Researcher: The target is the Glu S.griseus protease inhibitor from Momordica charantia: SQCQGKRSWPQLVGSTGAAAKAVIERENPRVRAVIVRVGSPVTADFRCDRVRVWVTERGIVARPPAIG

The starting binder is an antibody Fv: VH: QVQLVQSGAEVKKPGASVKVSCKGSGYTFTIYVDHWVRQAPGQRLEWIGEIISPSGNTKYNQKFKGRVTLTVDISASTAYMELSSLRSEDTAVYYCARIILSDDSGKEFDIWGQGTLVTVSS VL: DVVMTQSPLSLPVTPGEPASISCRSSQSLLDDDDINYLNWYLQKPGQSPQLLIYGASKRYSGVPDRFSGSGSGTDFTLKISRVEAEDVGVYYCMQEMYIPYTFGQGTKVEIK

Predicted complex (target, then binder):
Amino acid sequence: SQCQGKRSWPQLVGSTGAAAKAVIERENPRVRAVIVRVGSPVTADFRCDRVRVWVTERGIVARPPAIG
Amino acid sequence: QVQLVQSGAEVKKPGASVKVSCKGSGYTFTIYVDHWVRQAPGQRLEWIGEIISPSGNTKYNQKFKGRVTLTVDISASTAYMELSSLRSEDTAVYYCARIILSDDSGKEFDIWGQGTLVTVSS
Amino acid sequence: DVVMTQSPLSLPVTPGEPASISCRSSQSLLDDDDINYLNWYLQKPGQSPQLLIYGASKRYSGVPDRFSGSGSGTDFTLKISRVEAEDVGVYYCMQEMYIPYTFGQGTKVEIK
Repeated sequence: SQCQGKRSWPQLVGSTGAAAKAVIERENPRVRAVIVRVGSPVTADFRCDRVRVWVTERGIVARPPAIG
Repeated sequence: QVQLVQSGAEVKKPGASVKVSCKGSGYTFTIYVDHWVRQAPGQRLEWIGEIISPSGNTKYNQKFKGRVTLTVDISASTAYMELSSLRSEDTAVYYCARIILSDDSGKEFDIWGQGTLVTVSS
Repeated sequence: DVVMTQSPLSLPVTPGEPASISCRSSQSLLDDDDINYLNWYLQKPGQSPQLLIYGASKRYSGVPDRFSGSGSGTDFTLKISRVEAEDVGVYYCMQEMYIPYTFGQGTKVEIK
């Protein structure tokens, strides 16, 4: 099925994960932002209700967040 | 050697503007966040704002709203902070602090410039 | 603004002895994913600040293991297990969760 609402947040790279999560969930209330450390193993599935926010060890967003 | 070099000390009169530069070297281009922080004599560190390269996105401490502008020249690896309508209370050492993100390892580097003394006196 | 309060503000130490610095924030710095947005910096005399600890407890690259951070939420501690002469300076905690980011008052560590 098609994912609804805003799908990516490239402007959030360099923000803290906490700030990014707040923006993402406000701008698309259908998704949950999940903070993940760069290099962590994750499931290979695709979900329209999830945005993985990849952060450095310090908690800084390292990649453009997007639905998946 | 990764380093940040800031422009030299400035003496300004009240009401003037100052523009401080912060040039990085010793690393290849990636995503980086420049924080600007100042320290008045005998006072704690105070965050002014941040600018993210390459997007150009900024966030500012509301205390400085309307008086501070952060910019970057990505090709020169140089960030700039301009502070206008200077007051004697703006006398401080101004630091740039750069967080350099590596998108392949999840590591970051946290580097500070040497500081730039700005003196505002009548 | 989140208020960061350090204790003590002055800490004279004898080399080889431990030192402990407290930092309290007026709001929790722990997010829903268990990240604490709390950093510790050392500003040695005449130098710019340098990062020691991030995420409340993680040592920045190149920082000796005599430095350790602990705590969560609103209460944080920096410990130096055996103070060396090169450790003198002012230590700042800083919160990185709420804009504007804010620093503690600083703790001056000096040799007595």

How does it sit?

Modeller: The structures and binding effects here are all computed, and however plausible, none is measured. H: and L: mark the binder's heavy and light chains, target residues have no prefix, and numbering is sequential along each chain.

Target R58 forms salt bridges with H:D110 and L:E96 and a hydrogen bond with L:Y41. Nearby, H:E108 hydrogen-bonds to T56, while L:Y37 lies against T16, A18 and G59. CDR-H1 and CDR-H2 cover Q11, V13 and G14.

Researcher: What does L:D33A do?

Modeller: It is predicted to boost binding greatly and gives us a new working design. This CDR-L1 residue loses its salt bridge to K21, keeps contact with I35 and gains a backbone hydrogen bond to R37. A close approach between the positive L:K58 and R37 also disappears. The gains around R37 may outweigh the lost charge pair.

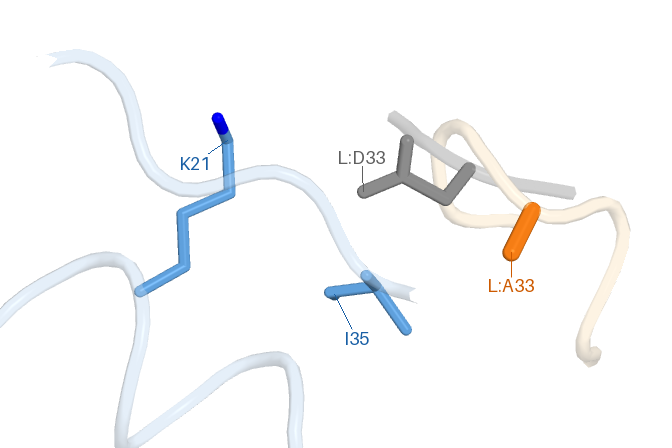
L:D33A is shown beside K21 and I35, with the old side chain gray, the new one orange and target residues blue. Each close-up shows one of several predicted models, with close polar atoms joined by dashes; the text follows the consensus of the predictions, so the two can differ.

Researcher: And H:L101I, in CDR-H3?

Modeller: That is expected to hurt, so leucine stays. Both side chains rest against I60, and the contacts do not explain the difference.

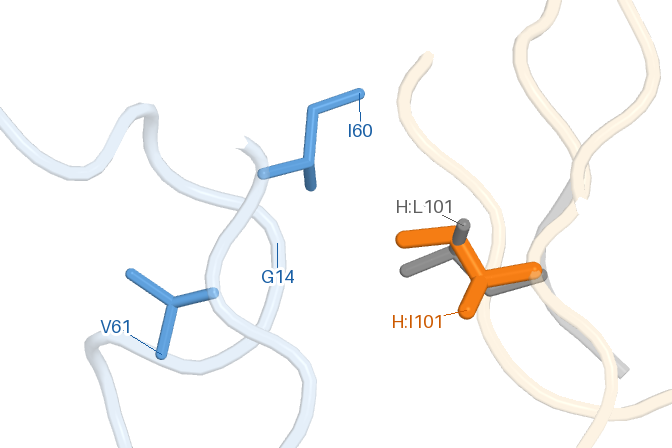
H:L101I is shown with G14, I60 and V61.

Researcher: What about H:E108D with L:I99P?

Modeller: Predicted binding is about the same, and neither is kept. The shorter CDR-H3 acid retains its hydrogen bond to T56 and adds a salt bridge to R58, while position L:99 in CDR-L3 has no stable contact either way. Hydrogen bonds appear at Q11 and E57, but the one from L:Y37 to A18 goes, so the changes may cancel.

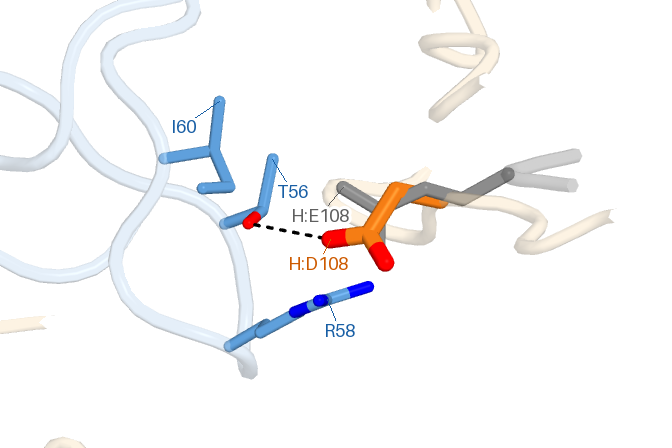
H:E108D is shown with T56, R58 and I60.

Researcher: How does L:Y101S fare?

Modeller: It is expected to make little difference and is set aside. The CDR-L3 tyrosine only grazes T16 and A19, and serine makes no lasting contact. Elsewhere, hydrogen bonds form to Q11, E57 and R63, while two to R37 vanish.

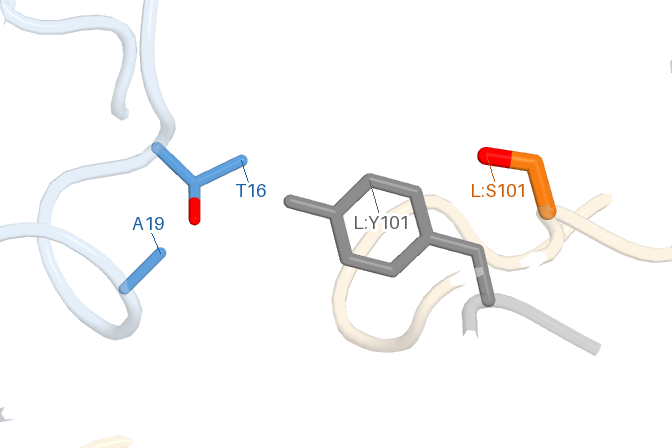
L:Y101S is shown with T16 and A19.

Researcher: What happens with H:I52S?

Modeller: It is expected to help slightly and joins the working design. Isoleucine in CDR-H2 sits against G14, whereas serine just brushes V13. A small polar residue may fit more easily beside this target loop.

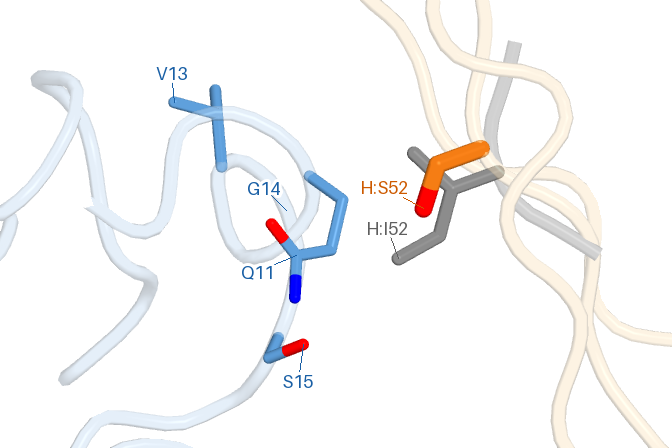
H:I52S is shown with Q11, V13, G14 and S15.

Researcher: And H:L101I on this background?

Modeller: It is predicted to diminish binding sharply and is dropped. The binder adopts a different pose, with isoleucine against E57, R58 and G59 instead of I60. Since isoleucine loses on both backgrounds, branching next to the backbone may suit this loop poorly.

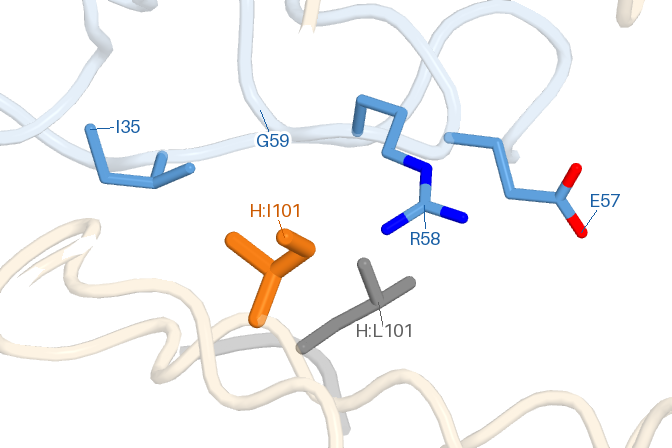
H:L101I is shown with I35, E57, R58 and G59, the old binder laid onto the new pose.

Researcher: What about L:I35Y, in CDR-L1?

Modeller: This is expected to hurt, so isoleucine remains. Isoleucine touches G59; tyrosine also reaches R37 and R58 and hydrogen-bonds to the R58 backbone. Other polar contacts form too, but packing is lost between H:S55 and Q11, H:E108 and T56, and L:Y37 and G59. Accommodating the ring may loosen the fit elsewhere.

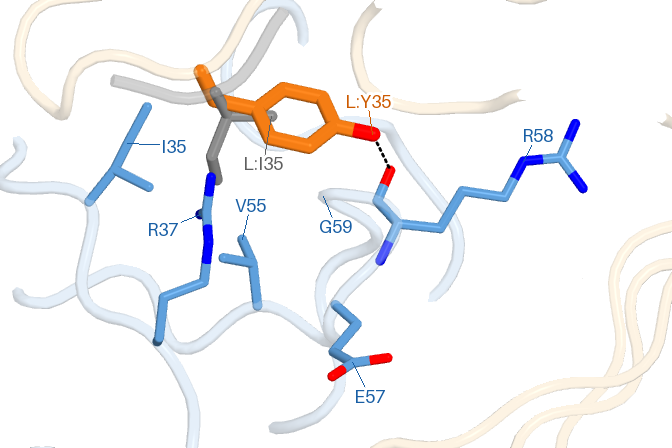
L:I35Y is shown with target residues including R37, R58 and G59.

Researcher: What does H:G106S do?

Modeller: It is predicted to diminish binding severely and is rejected. This CDR-H3 glycine has no stable target contact, yet with serine the binder cannot be placed reliably. The loop may need a backbone shape that glycine adopts most easily.

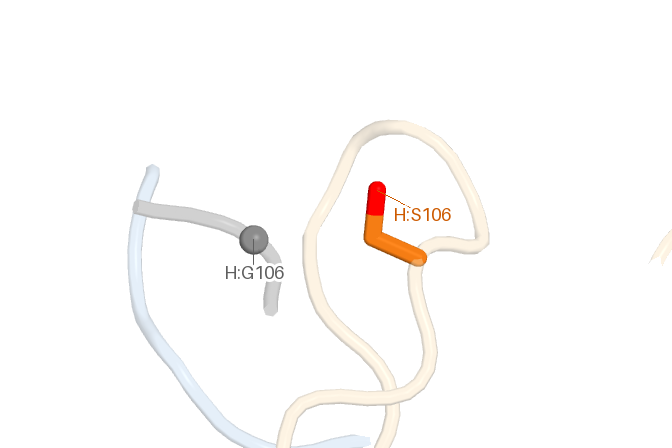
H:G106S is shown with the old binder laid onto the new pose and no target residue close enough to draw.

Researcher: And L:E96Q?

Modeller: It is expected to hurt badly, so glutamate stays. From CDR-L3, glutamate lies against T16, hydrogen-bonds to it through its own backbone and forms a salt bridge with R58. Glutamine is similar in size but neutral, and no dependable pose emerges, suggesting that the charge matters.

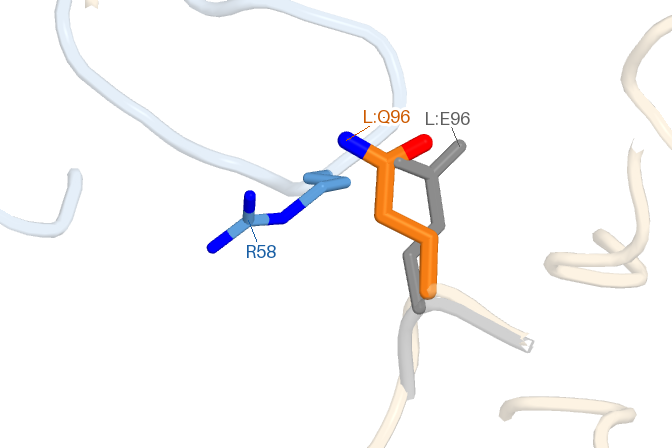
L:E96Q is shown with R58, the old binder laid onto the new pose.

Researcher: How about H:G106Y?

Modeller: This design is predicted to diminish binding greatly and is discarded. As with serine, the binder's placement becomes uncertain. That both a small and a large replacement do this points to the loss of glycine itself.

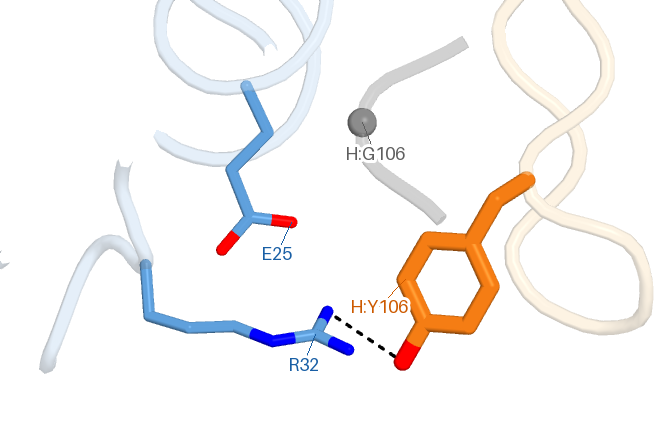
H:G106Y is shown with E25 and R32, the old binder laid onto the new pose.

Researcher: What about H:K59T together with H:D110E?

Modeller: The pair is predicted to boost binding, and both enter the working design. In CDR-H2, threonine gives up lysine's hydrogen bond to S15. In CDR-H3, glutamate preserves the salt bridge to R58, while H:I99 loses contact with that arginine. The longer acid might meet R58 more comfortably, but neither mutation can be credited alone.

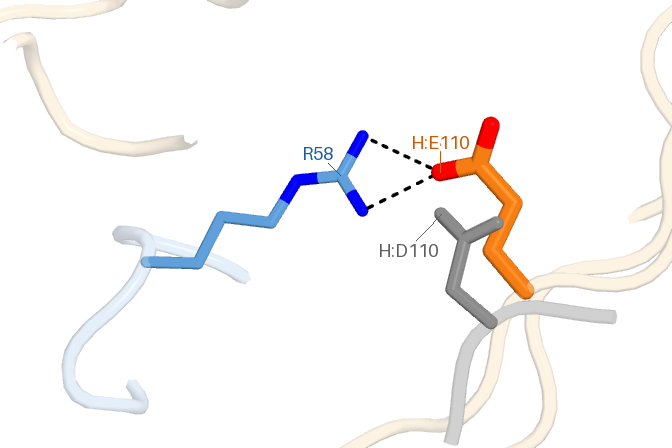
H:D110E is shown with R58.

Researcher: And the framework mutation L:Y54G?

Modeller: It is expected to help and is carried forward. Tyrosine hydrogen-bonds to E57 and presses against E57 and R58; glycine scarcely reaches R58. Meanwhile, L:Y37 gains contact with G17. Removing the ring may let the target settle better against the light chain.

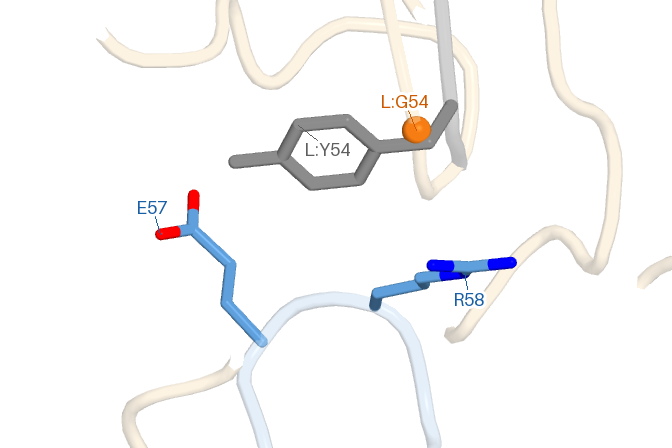
L:Y54G is shown with E57 and R58.

Researcher: What does L:I99W do?

Modeller: It is predicted to diminish binding, so it is left out. Isoleucine only skims A19, whereas tryptophan packs against A19 and V23, and H:L101 gains contact with I60. These added contacts do not account for the setback.

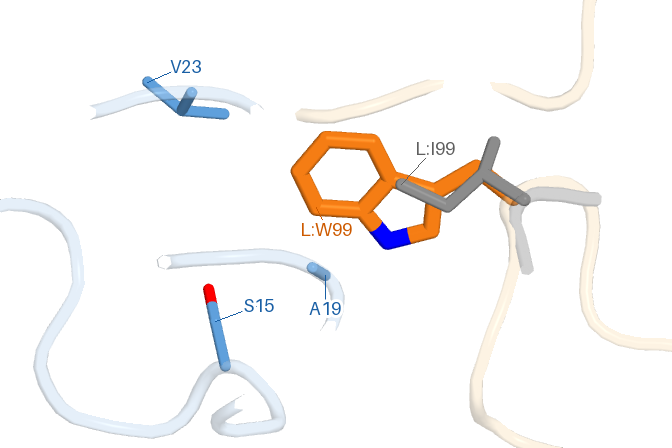
L:I99W is shown with S15, A19 and V23.

Researcher: How does H:K107T fare?

Modeller: Expected binding hardly moves, and lysine stays. Either CDR-H3 side chain only grazes T56, which may explain the tolerance. H:I99 gains contact with I60, while L:A33 loses its backbone hydrogen bond to R37.

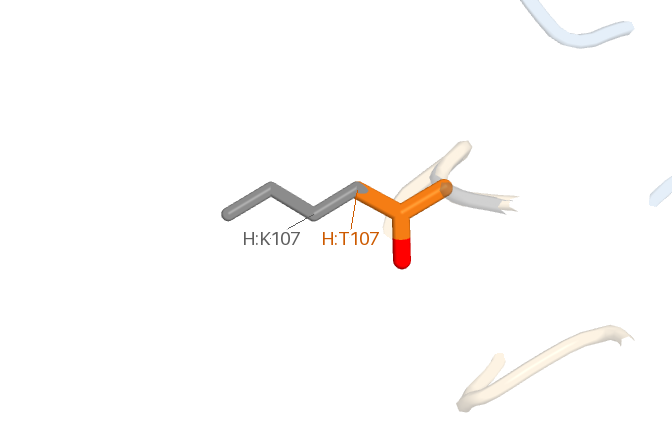
H:K107T is shown with no target residue close enough to draw.

Researcher: And H:G106A with L:E96V?

Modeller: Together they are expected to hurt greatly, and neither is kept. Alanine rests on V38, which glycine only brushes. Valine preserves the T16 contacts but cannot form the salt bridge to R58, and E57 swaps its salt bridge from L:K58 to H:K107. Both mutated positions are sensitive to other single mutations, so either could be responsible.

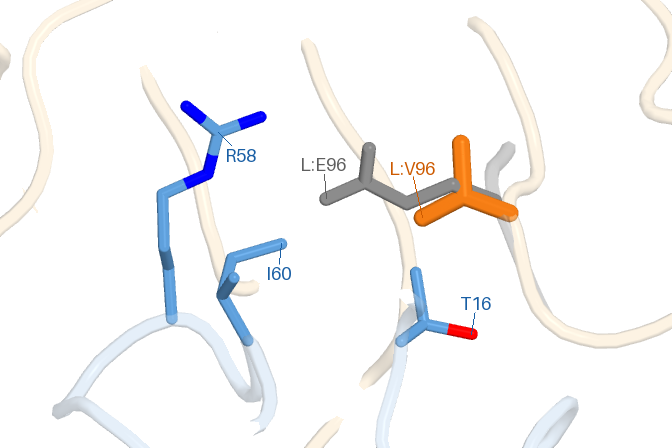
L:E96V is shown with T16, R58 and I60.

Researcher: What about H:N57I, in CDR-H2?

Modeller: That is predicted to diminish binding, so asparagine remains. Both residues contact Q11, but with isoleucine, nearby H:S55 no longer does. A branched, nonpolar side chain may be a poorer neighbour for this polar glutamine.

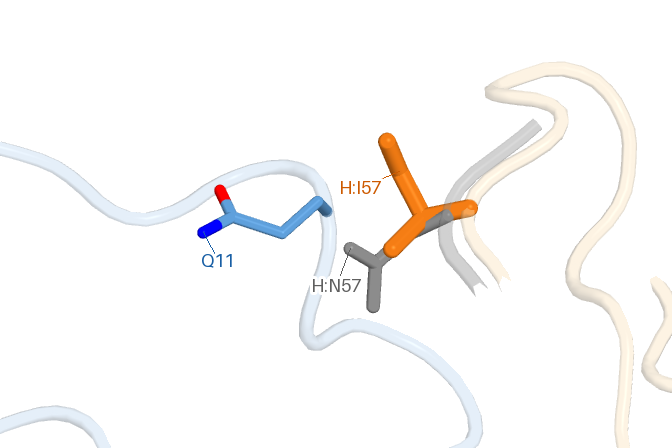
H:N57I is shown with Q11.

Researcher: What happens with L:E96D?

Modeller: It is expected to hurt severely and is rejected. Aspartate keeps the T16 contacts and the R58 salt bridge, and H:D104 gains a bridge to R63. However, packing is lost between H:E108 and I60, L:Y37 and G17, and L:K58 and E57. The shorter acid may reach R58 only at the expense of the surrounding fit.

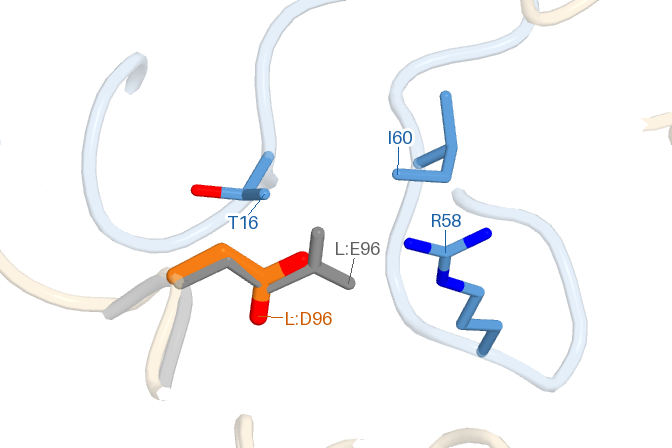
L:E96D is shown with T16, R58 and I60.

Researcher: And L:I35V?

Modeller: It is predicted to leave binding much as it is and is not adopted. Isoleucine's packing against R37 and G59 gives way to glancing contacts, and L:A33 and L:D34 lose their backbone hydrogen bonds to R37. Those bonds appear dispensable here.

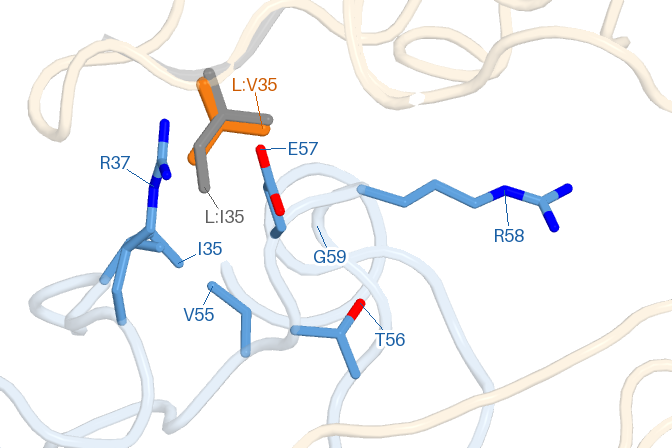
L:I35V is shown with target residues including R37, V55 and G59.

Researcher: How about H:S55T with L:Y101W?

Modeller: The combination is expected to hurt, and the working design stands. Threonine keeps serine's contact with Q11, while tryptophan loses tyrosine's faint touch on T16 and A19. Heavy-chain contacts appear at V13 and I60, but L:I35 leaves R37. The contacts single out neither mutation.

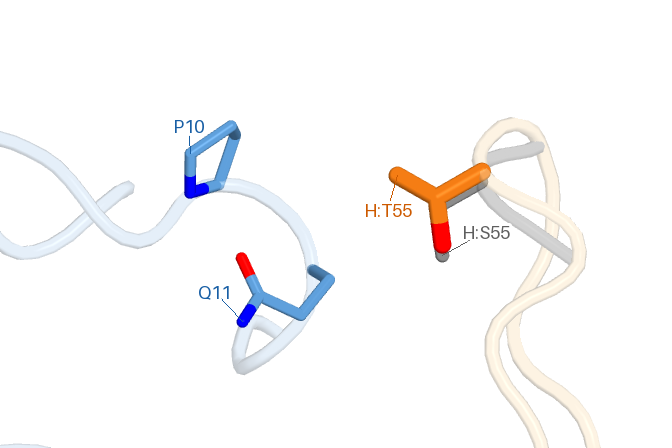
H:S55T is shown with P10 and Q11.

Researcher: Which design is best overall?

Modeller: The one carrying L:D33A, H:I52S, H:K59T, H:D110E and L:Y54G is predicted to bind far better than the start, with a confidently modelled interface.

Its sequence is: VH: QVQLVQSGAEVKKPGASVKVSCKGSGYTFTIYVDHWVRQAPGQRLEWIGEISSPSGNTTYNQKFKGRVTLTVDISASTAYMELSSLRSEDTAVYYCARIILSDDSGKEFEIWGQGTLVTVSS VL: DVVMTQSPLSLPVTPGEPASISCRSSQSLLDDADINYLNWYLQKPGQSPQLLIGGASKRYSGVPDRFSGSGSGTDFTLKISRVEAEDVGVYYCMQEMYIPYTFGQGTKVEIK

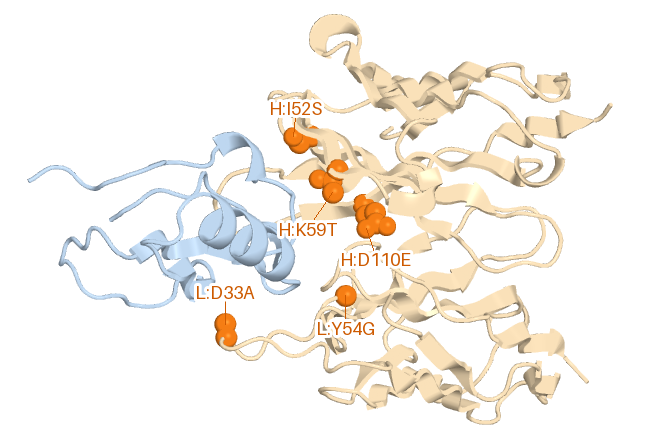
The whole final complex is shown with the target pale blue, the binder pale orange and side chains that differ from the start as orange spheres.

Researcher: What does this target want from a binder?

Modeller: The predictions favor acids around R58. Glutamate at L:96 seems to need both its charge and its length, and H:E110 supplies a second salt bridge. Around them, H:E108 hydrogen-bonds to T56, L:K58 pairs with E57, and the aromatic L:Y37 covers T16 through A18 and G59. Nonpolar H:V33 and L:M97 meet G14 and A18 respectively, while the small polar H:S55 and H:N57 meet Q11.

They also favor smaller residues in places, even at the cost of a salt bridge or hydrogen bond: alanine at L:33, glycine at L:54 and, slightly, serine at H:52. They support keeping glycine at H:106 and leucine at H:101, and avoiding isoleucine at H:57 and large aromatics at L:35 and L:99, where extra contact comes with weaker predicted binding.